# Designing a minibinder against kinesin light chain

The target was kinesin light chain from Rotaria, possibly a single domain of it.

Target sequence: MGEYSKALEYYEKDLDIMKKALPSTHPHLAMSYNNIGAVYNDMGEYSKALEYYEKDLDIMKEALPPAHPDLASSYSCIGKVHKNMGEYSKALPLLEKALSIRLKSLPSTHPHIKSVLNAIARVKEKF

Starting binder: PSLMARRVIEEIEEILEDYEEKDPAFAKKLRKALRMVKNVKSLSPKELREGIDLAEERYSIAIPFRDREYLLYLQRVKVFFMVQLDAR

All structures and effects on binding described here were computed rather than measured, and may be mistaken.

## Helix 4 and the neighbouring loop

The first step changed the binder by Glu17→Ser, Asp67→Thr, Glu69→Asp and Leu72→Met, and the variant was predicted to bind worse. Positions 17 and 69 lost salt bridges to target Lys114 and Arg102, respectively, and positions 67 and 69 stopped hydrogen-bonding to target His112. Met72 kept leucine's packing partners, so the combined polar losses seemed the likelier cause. The starting binder remained the template, the best design so far and the basis for the next step.

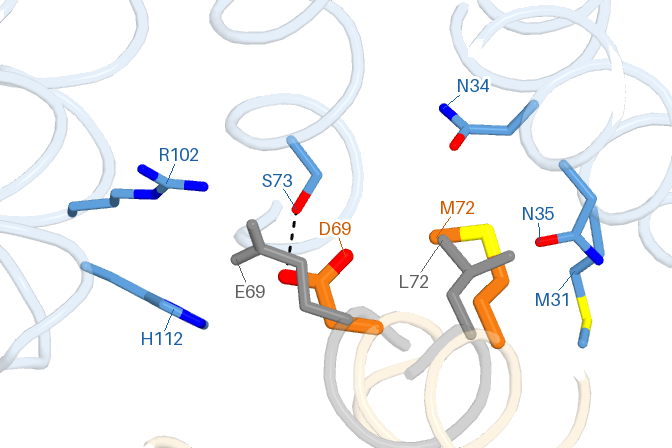
Glu69→Asp and Leu72→Met near target Met31, Asn34, Arg102 and His112, with old side chains gray, new ones orange and target residues blue. Dashes in these pictures mark polar contacts in a single prediction; a bond that most other predictions lack is treated as absent in the text.

Step 2 combined Arg7→Lys, Glu17→Asp, Asp67→Asn and Arg76→Tyr, and was predicted to destabilize the complex greatly. Lys7 preserved the salt bridge to target Asp42, but positions 17 and 67 lost nearly all contact. Tyr76 bonded to target Asp42 in place of Asn34 and Asn35, whose amides probably suited arginine's multiple hydrogen-bond donors better.

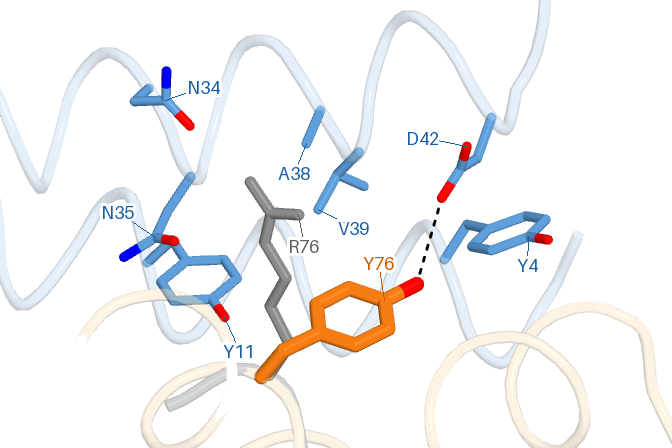
Arg76→Tyr beside target Asn34, Asn35 and Asp42.

## The binder's ends and helix 4

With Ser2→Tyr, Leu3→Tyr, Asp67→Tyr and Asp86→Trp, step 3 was predicted to bind far more weakly. The original residues had contacted target Glu3, Asp42, His112 and Lys6, respectively. Bulky rings may have fitted these polar sites poorly, but the variant could not be placed reliably on the target.

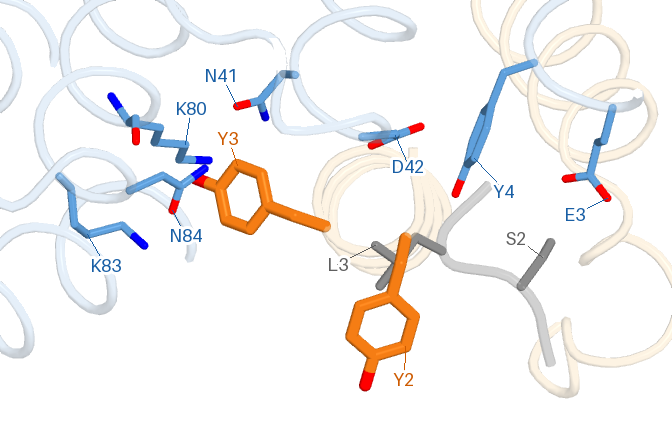
Leu3→Tyr and Ser2→Tyr, laid onto the template's pose, near target Glu3, Tyr4 and Asp42.

Step 4 introduced Ser2→Leu, Asp67→Tyr, Arg68→His and Val79→Ala, a set predicted to be severely damaging. No dependable complex emerged. In the template, Arg68 formed a salt bridge with target Asp56 and lay against Met60, an arrangement that a shorter, mostly neutral histidine might struggle to reproduce.

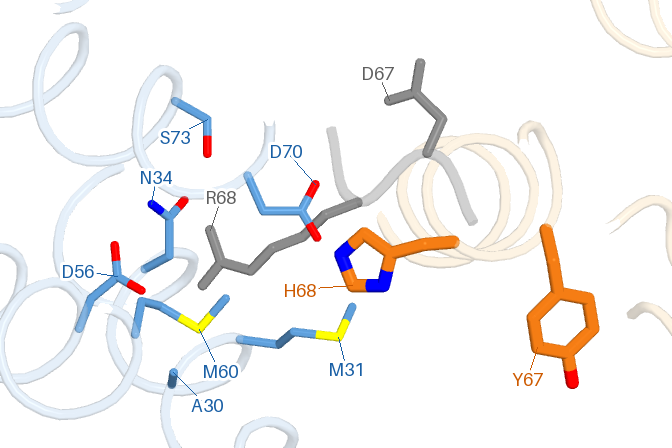
Arg68→His and Asp67→Tyr, superimposed on the template's pose, near target Asp56, Met60 and Asp70.

Met4→Arg, Arg68→Lys, Arg76→Gly and Val79→Ala followed in step 5, and were predicted to make binding much worse. The variant's position was again uncertain. Glycine removed the side chain that had bonded to target Asn34 and Asn35, and tends to loosen helices, while alanine offered less surface to target Tyr10 and Tyr11. Either could have contributed.

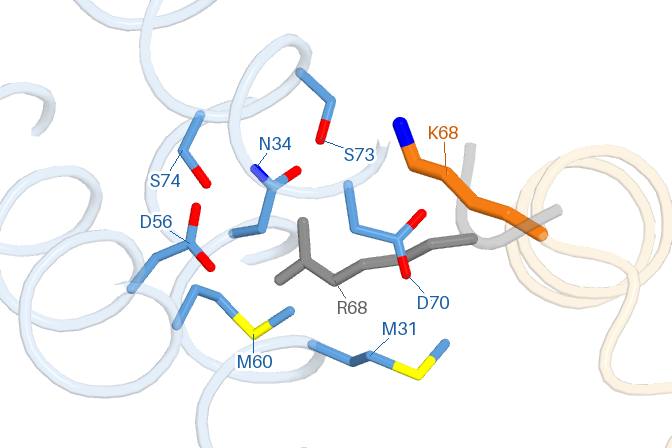
Arg68→Lys, laid onto the template's pose, beside target Asp56, Met60 and Asp70.

Step 6 made Ala5→Gly, Leu71→Phe, Leu72→Ile and Arg76→Tyr, and was predicted to bind far worse. Phe71 gained packing against target His28 and Met31, but Ile72 lost leucine's close fit against Met31 and Asn34. Tyr76 left the target's asparagine pair for its Tyr11, and several polar bonds elsewhere disappeared. The new contacts apparently could not compensate.

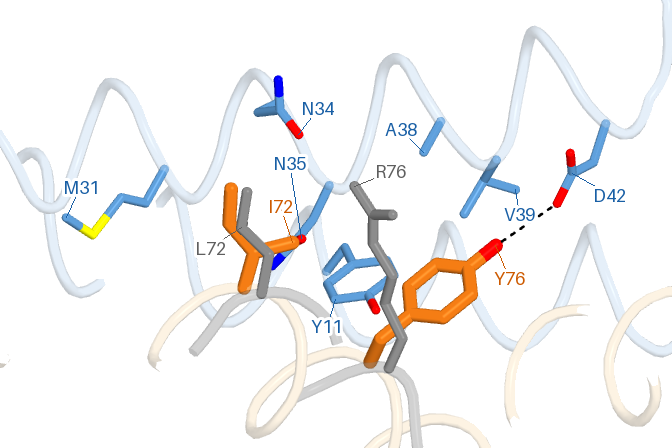
Arg76→Tyr and Leu72→Ile among target Tyr11, Met31, Asn34 and Asn35.

## Helix 1 and the polar face of helix 4

In step 7, Leu3→Ile, Met4→Phe, Glu69→Lys and Gln75→Asn were predicted to destabilize the complex strongly. Phe4 and Asn75 kept their predecessors' partners. Lys69, however, put a positive charge beside target Arg102, where glutamate had formed a salt bridge, making repulsion a plausible contributor.

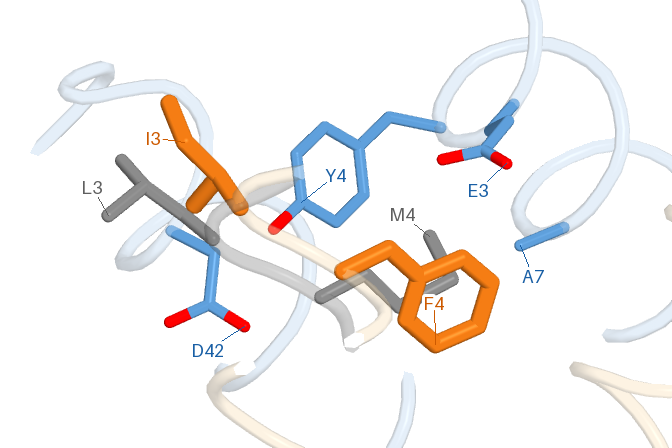
Met4→Phe and Leu3→Ile near target Glu3, Tyr4, Ala7 and Asp42.

The step 8 variant, carrying Leu3→Asn, Met4→Gln, Arg7→Tyr and Gln75→Glu, was predicted to bind much more weakly. The polar replacements at positions 3 and 4 packed less extensively, and Tyr7 could not form a salt bridge with target Asp42. Glu75 lost the hydrogen bond to target Asn35 and sat near the target's Asp14, which probably repelled it.

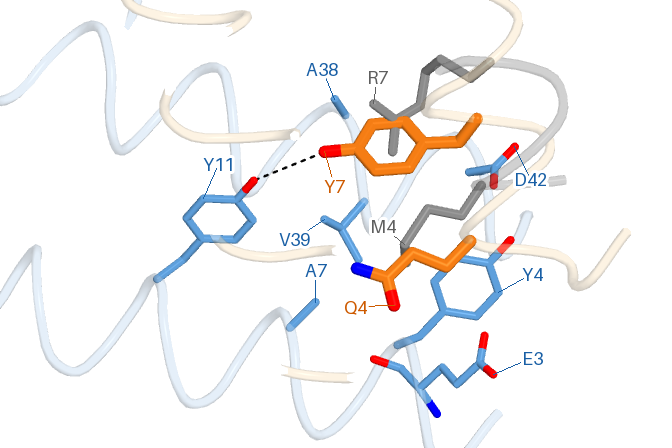
Met4→Gln and Arg7→Tyr beside target Tyr4, Ala7 and Asp42.

## Along helix 4

Step 9 brought Glu14→Asp, Arg68→Tyr, Val79→Ile and Met82→Val, which were predicted to be tolerated, leaving binding about the same. Tyr68 hydrogen-bonded to target Asp56 and spread over Ala30, Met31 and Met60, while Ile79 and Val82 retained the earlier packing. The binder shifted, bringing its Tyr59 against the target but losing the bonds from its Glu17 and Asp67. Gains and losses seemed to balance, and the template was unchanged.

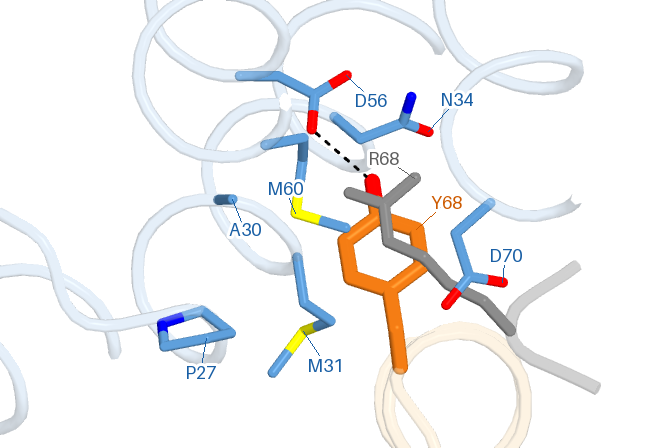
Arg68→Tyr among target Ala30, Met31, Asp56 and Met60.

Step 10 combined Pro24→Lys, Arg66→Lys, Glu69→Gln and Val79→Lys, and was predicted to bind better. Like valine, Lys79 lay against target Tyr10 and Tyr11, but it also formed a salt bridge with target Asp14. A hydrocarbon stem ending in a positive charge plausibly suited this aromatic patch with its acidic edge. Gln69 gave up the salt bridge to target Arg102, so that pairing was dispensable here. Lys24 and Lys66 made little or no contact, though no change was tested alone. All four passed into the new template.

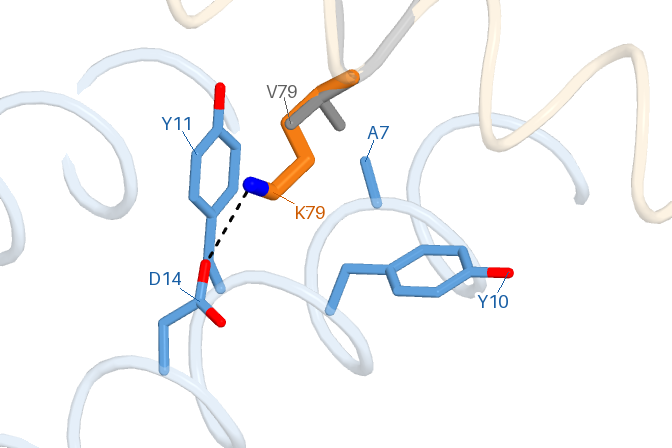
Val79→Lys beside target Ala7, Tyr10, Tyr11 and Asp14.

Asp67→Glu, Arg68→Tyr, Tyr70→Ser and Met82→Arg made up step 11, and were predicted to be highly damaging relative to this template. Binder Asp67 and Tyr70 had both engaged target His112, and Met82 had rested on target Tyr10. Without a trustworthy pose the cause stayed unclear, especially as Tyr68 had been tolerated in other company.

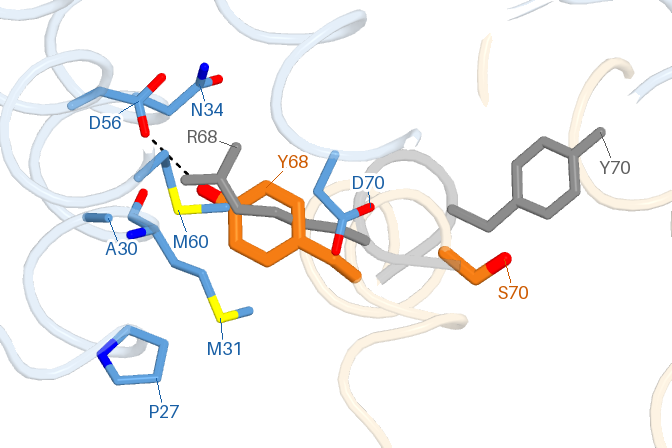
Arg68→Tyr and Tyr70→Ser, shown with target Met31, Asp56, Met60 and Asp70.

For step 12, Arg68→Met, Gln75→Asn, Gln84→Asn and Asp86→Glu gave a variant predicted to bind far worse. Its placement was unresolved. Methionine could not supply arginine's charge to target Asp56, and the shorter amides may have had more difficulty reaching target Asn35 and Glu3, although Asn75 had kept its bond in step 7.

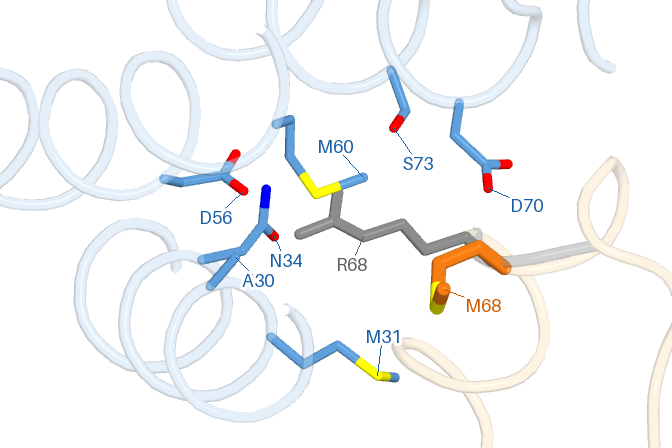
Arg68→Met, overlaid on the template's pose, near target Asp56, Met60 and Asp70.

Step 13 introduced Glu17→Phe, Arg68→Tyr, Gln75→Leu and Val83→Leu, and was predicted to destabilize the complex severely. It removed side chains that had formed salt bridges with target Lys114 and Asp56 and a hydrogen bond with Asn35. The model was too uncertain to show what replaced those interactions.

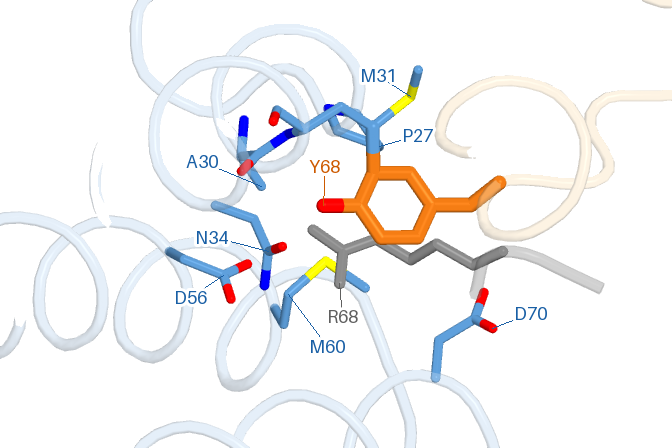
Arg68→Tyr near target Met31, Asn34, Asp56 and Asp70.

After Asp67→His, Arg68→Lys, Gln75→Glu and Val83→Ile in step 14, the binder was predicted to bind far more weakly. No reliable arrangement was found. Glu75 may again have approached target Asp14, and lysine, though positive, lacks the flat, branched tip that Arg68 had presented to target Asp56.

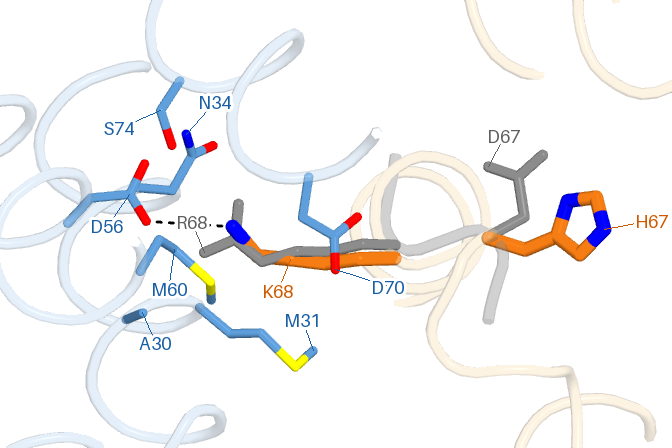
Arg68→Lys and Asp67→His near target Asp56, Met60 and Asp70.

## Around target His112 and Asp42

Step 15 made Glu11→Tyr, Asp23→Asn, Arg58→Leu and Tyr70→Asn, and was predicted to bind more tightly. Where Tyr70 had only leaned on target His112, Asn70 hydrogen-bonded to it. Binder Glu14 gained packing on that histidine, and binder Gln69 bonded to target Ser73, suggesting that the smaller amide allowed a closer fit. The binder's Tyr11 merely grazed target Asp42, and positions 23 and 58 made no lasting contact, though indirect effects remained possible. All four changes were carried into the template.

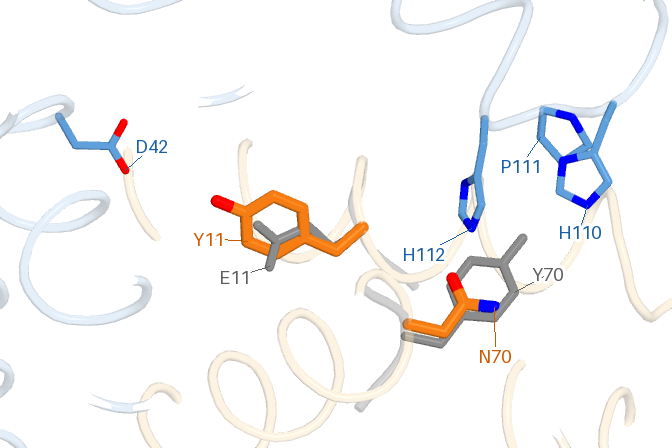
Tyr70→Asn and Glu11→Tyr with target Asp42, His110, Pro111 and His112.

In step 16, Arg7→Asn, Glu14→Arg, Arg68→Ala and Val83→Ile were predicted to be very damaging. The salt bridges to target Asp42 and Asp56 vanished. Arg14 left target His112 and came close to the like charge of target Lys80, and binder Asn70 lost its hydrogen bond. Ile83 kept all of valine's partners, making it the least likely culprit.

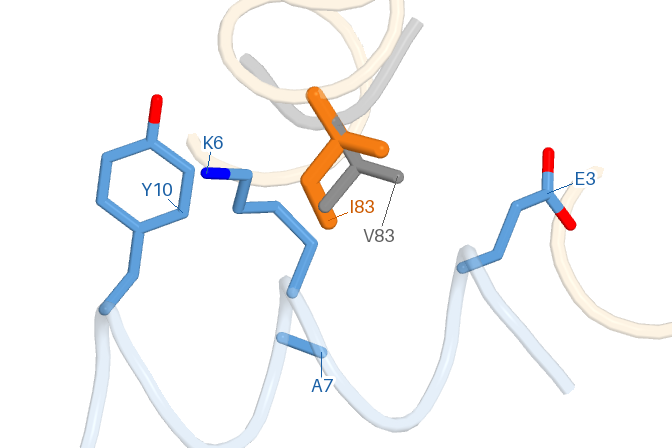
Val83→Ile against target Glu3, Lys6, Ala7 and Tyr10.

Step 17 combined Arg7→Asn, Arg76→Gln, Lys79→Arg and Val83→Glu, and was predicted to bind much worse. Asn7 scarcely reached target Asp42, and Gln76 lost the bonds to target Asn34 and Asn35. Arg79 paired with target Asp42 instead of Asp14, so conserving the charge did not conserve the partner. Glu83 bonded to target Ser5 but surrendered most of valine's packing. The template stood.

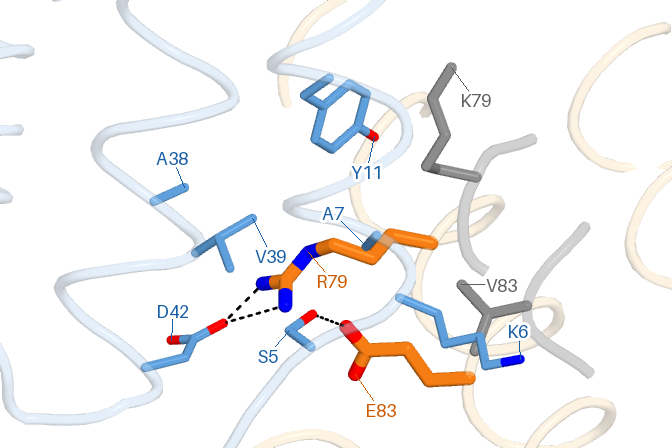
Lys79→Arg and Val83→Glu near target Ser5, Ala7, Tyr11 and Asp42.

## The whole interface

The best design came from step 15 and was predicted to bind far better than the starting binder. It carried Glu11→Tyr, Asp23→Asn, Pro24→Lys, Arg58→Leu, Arg66→Lys, Glu69→Gln, Tyr70→Asn and Val79→Lys.

Final binder: PSLMARRVIEYIEEILEDYEEKNKAFAKKLRKALRMVKNVKSLSPKELREGIDLAEELYSIAIPFKDRQNLLYLQRVKKFFMVQLDAR

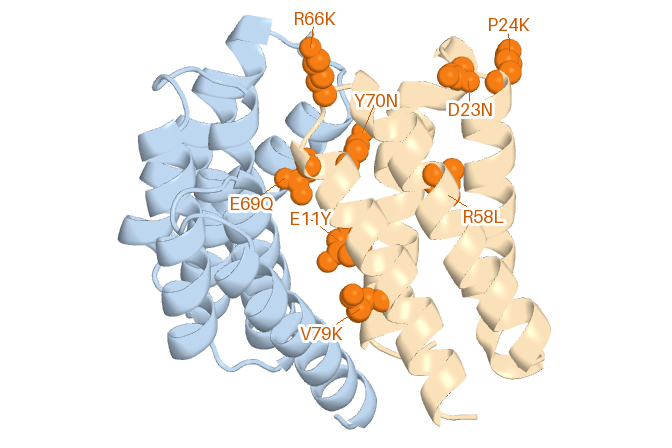
The final complex, with the target pale blue, the binder pale orange and side chains that differ from the start as orange spheres.

Because changes always came in groups, preferences at single positions remained inferences. Along binder helix 4, the predictions favored Arg68 reaching target Asp56, with tyrosine tolerated in one setting only, and neutral amides at 69 and 70 bonding to target Ser73, Arg102 and His112. They favored Leu72 against target Met31, with Gln75 and Arg76 bonding to the target's Asn34 and Asn35 pair. Further along, they favored Lys79 crossing target Tyr10 and Tyr11 to Asp14, nonpolar side chains at 82 and 83, and Asp86 beside target Lys6.

On binder helix 1, the favored designs kept hydrophobic residues at 3 and 4 against target Tyr4, Arg7 at target Asp42, and acids at 14, 17 and 18 facing the target stretch from His110 to Lys114. The predictions went against sets that placed a positive charge at binder position 14 or 69 or a negative one at 75, replaced Arg76, shrank position 79 to alanine, or loaded the binder's ends and position 67 with bulky rings.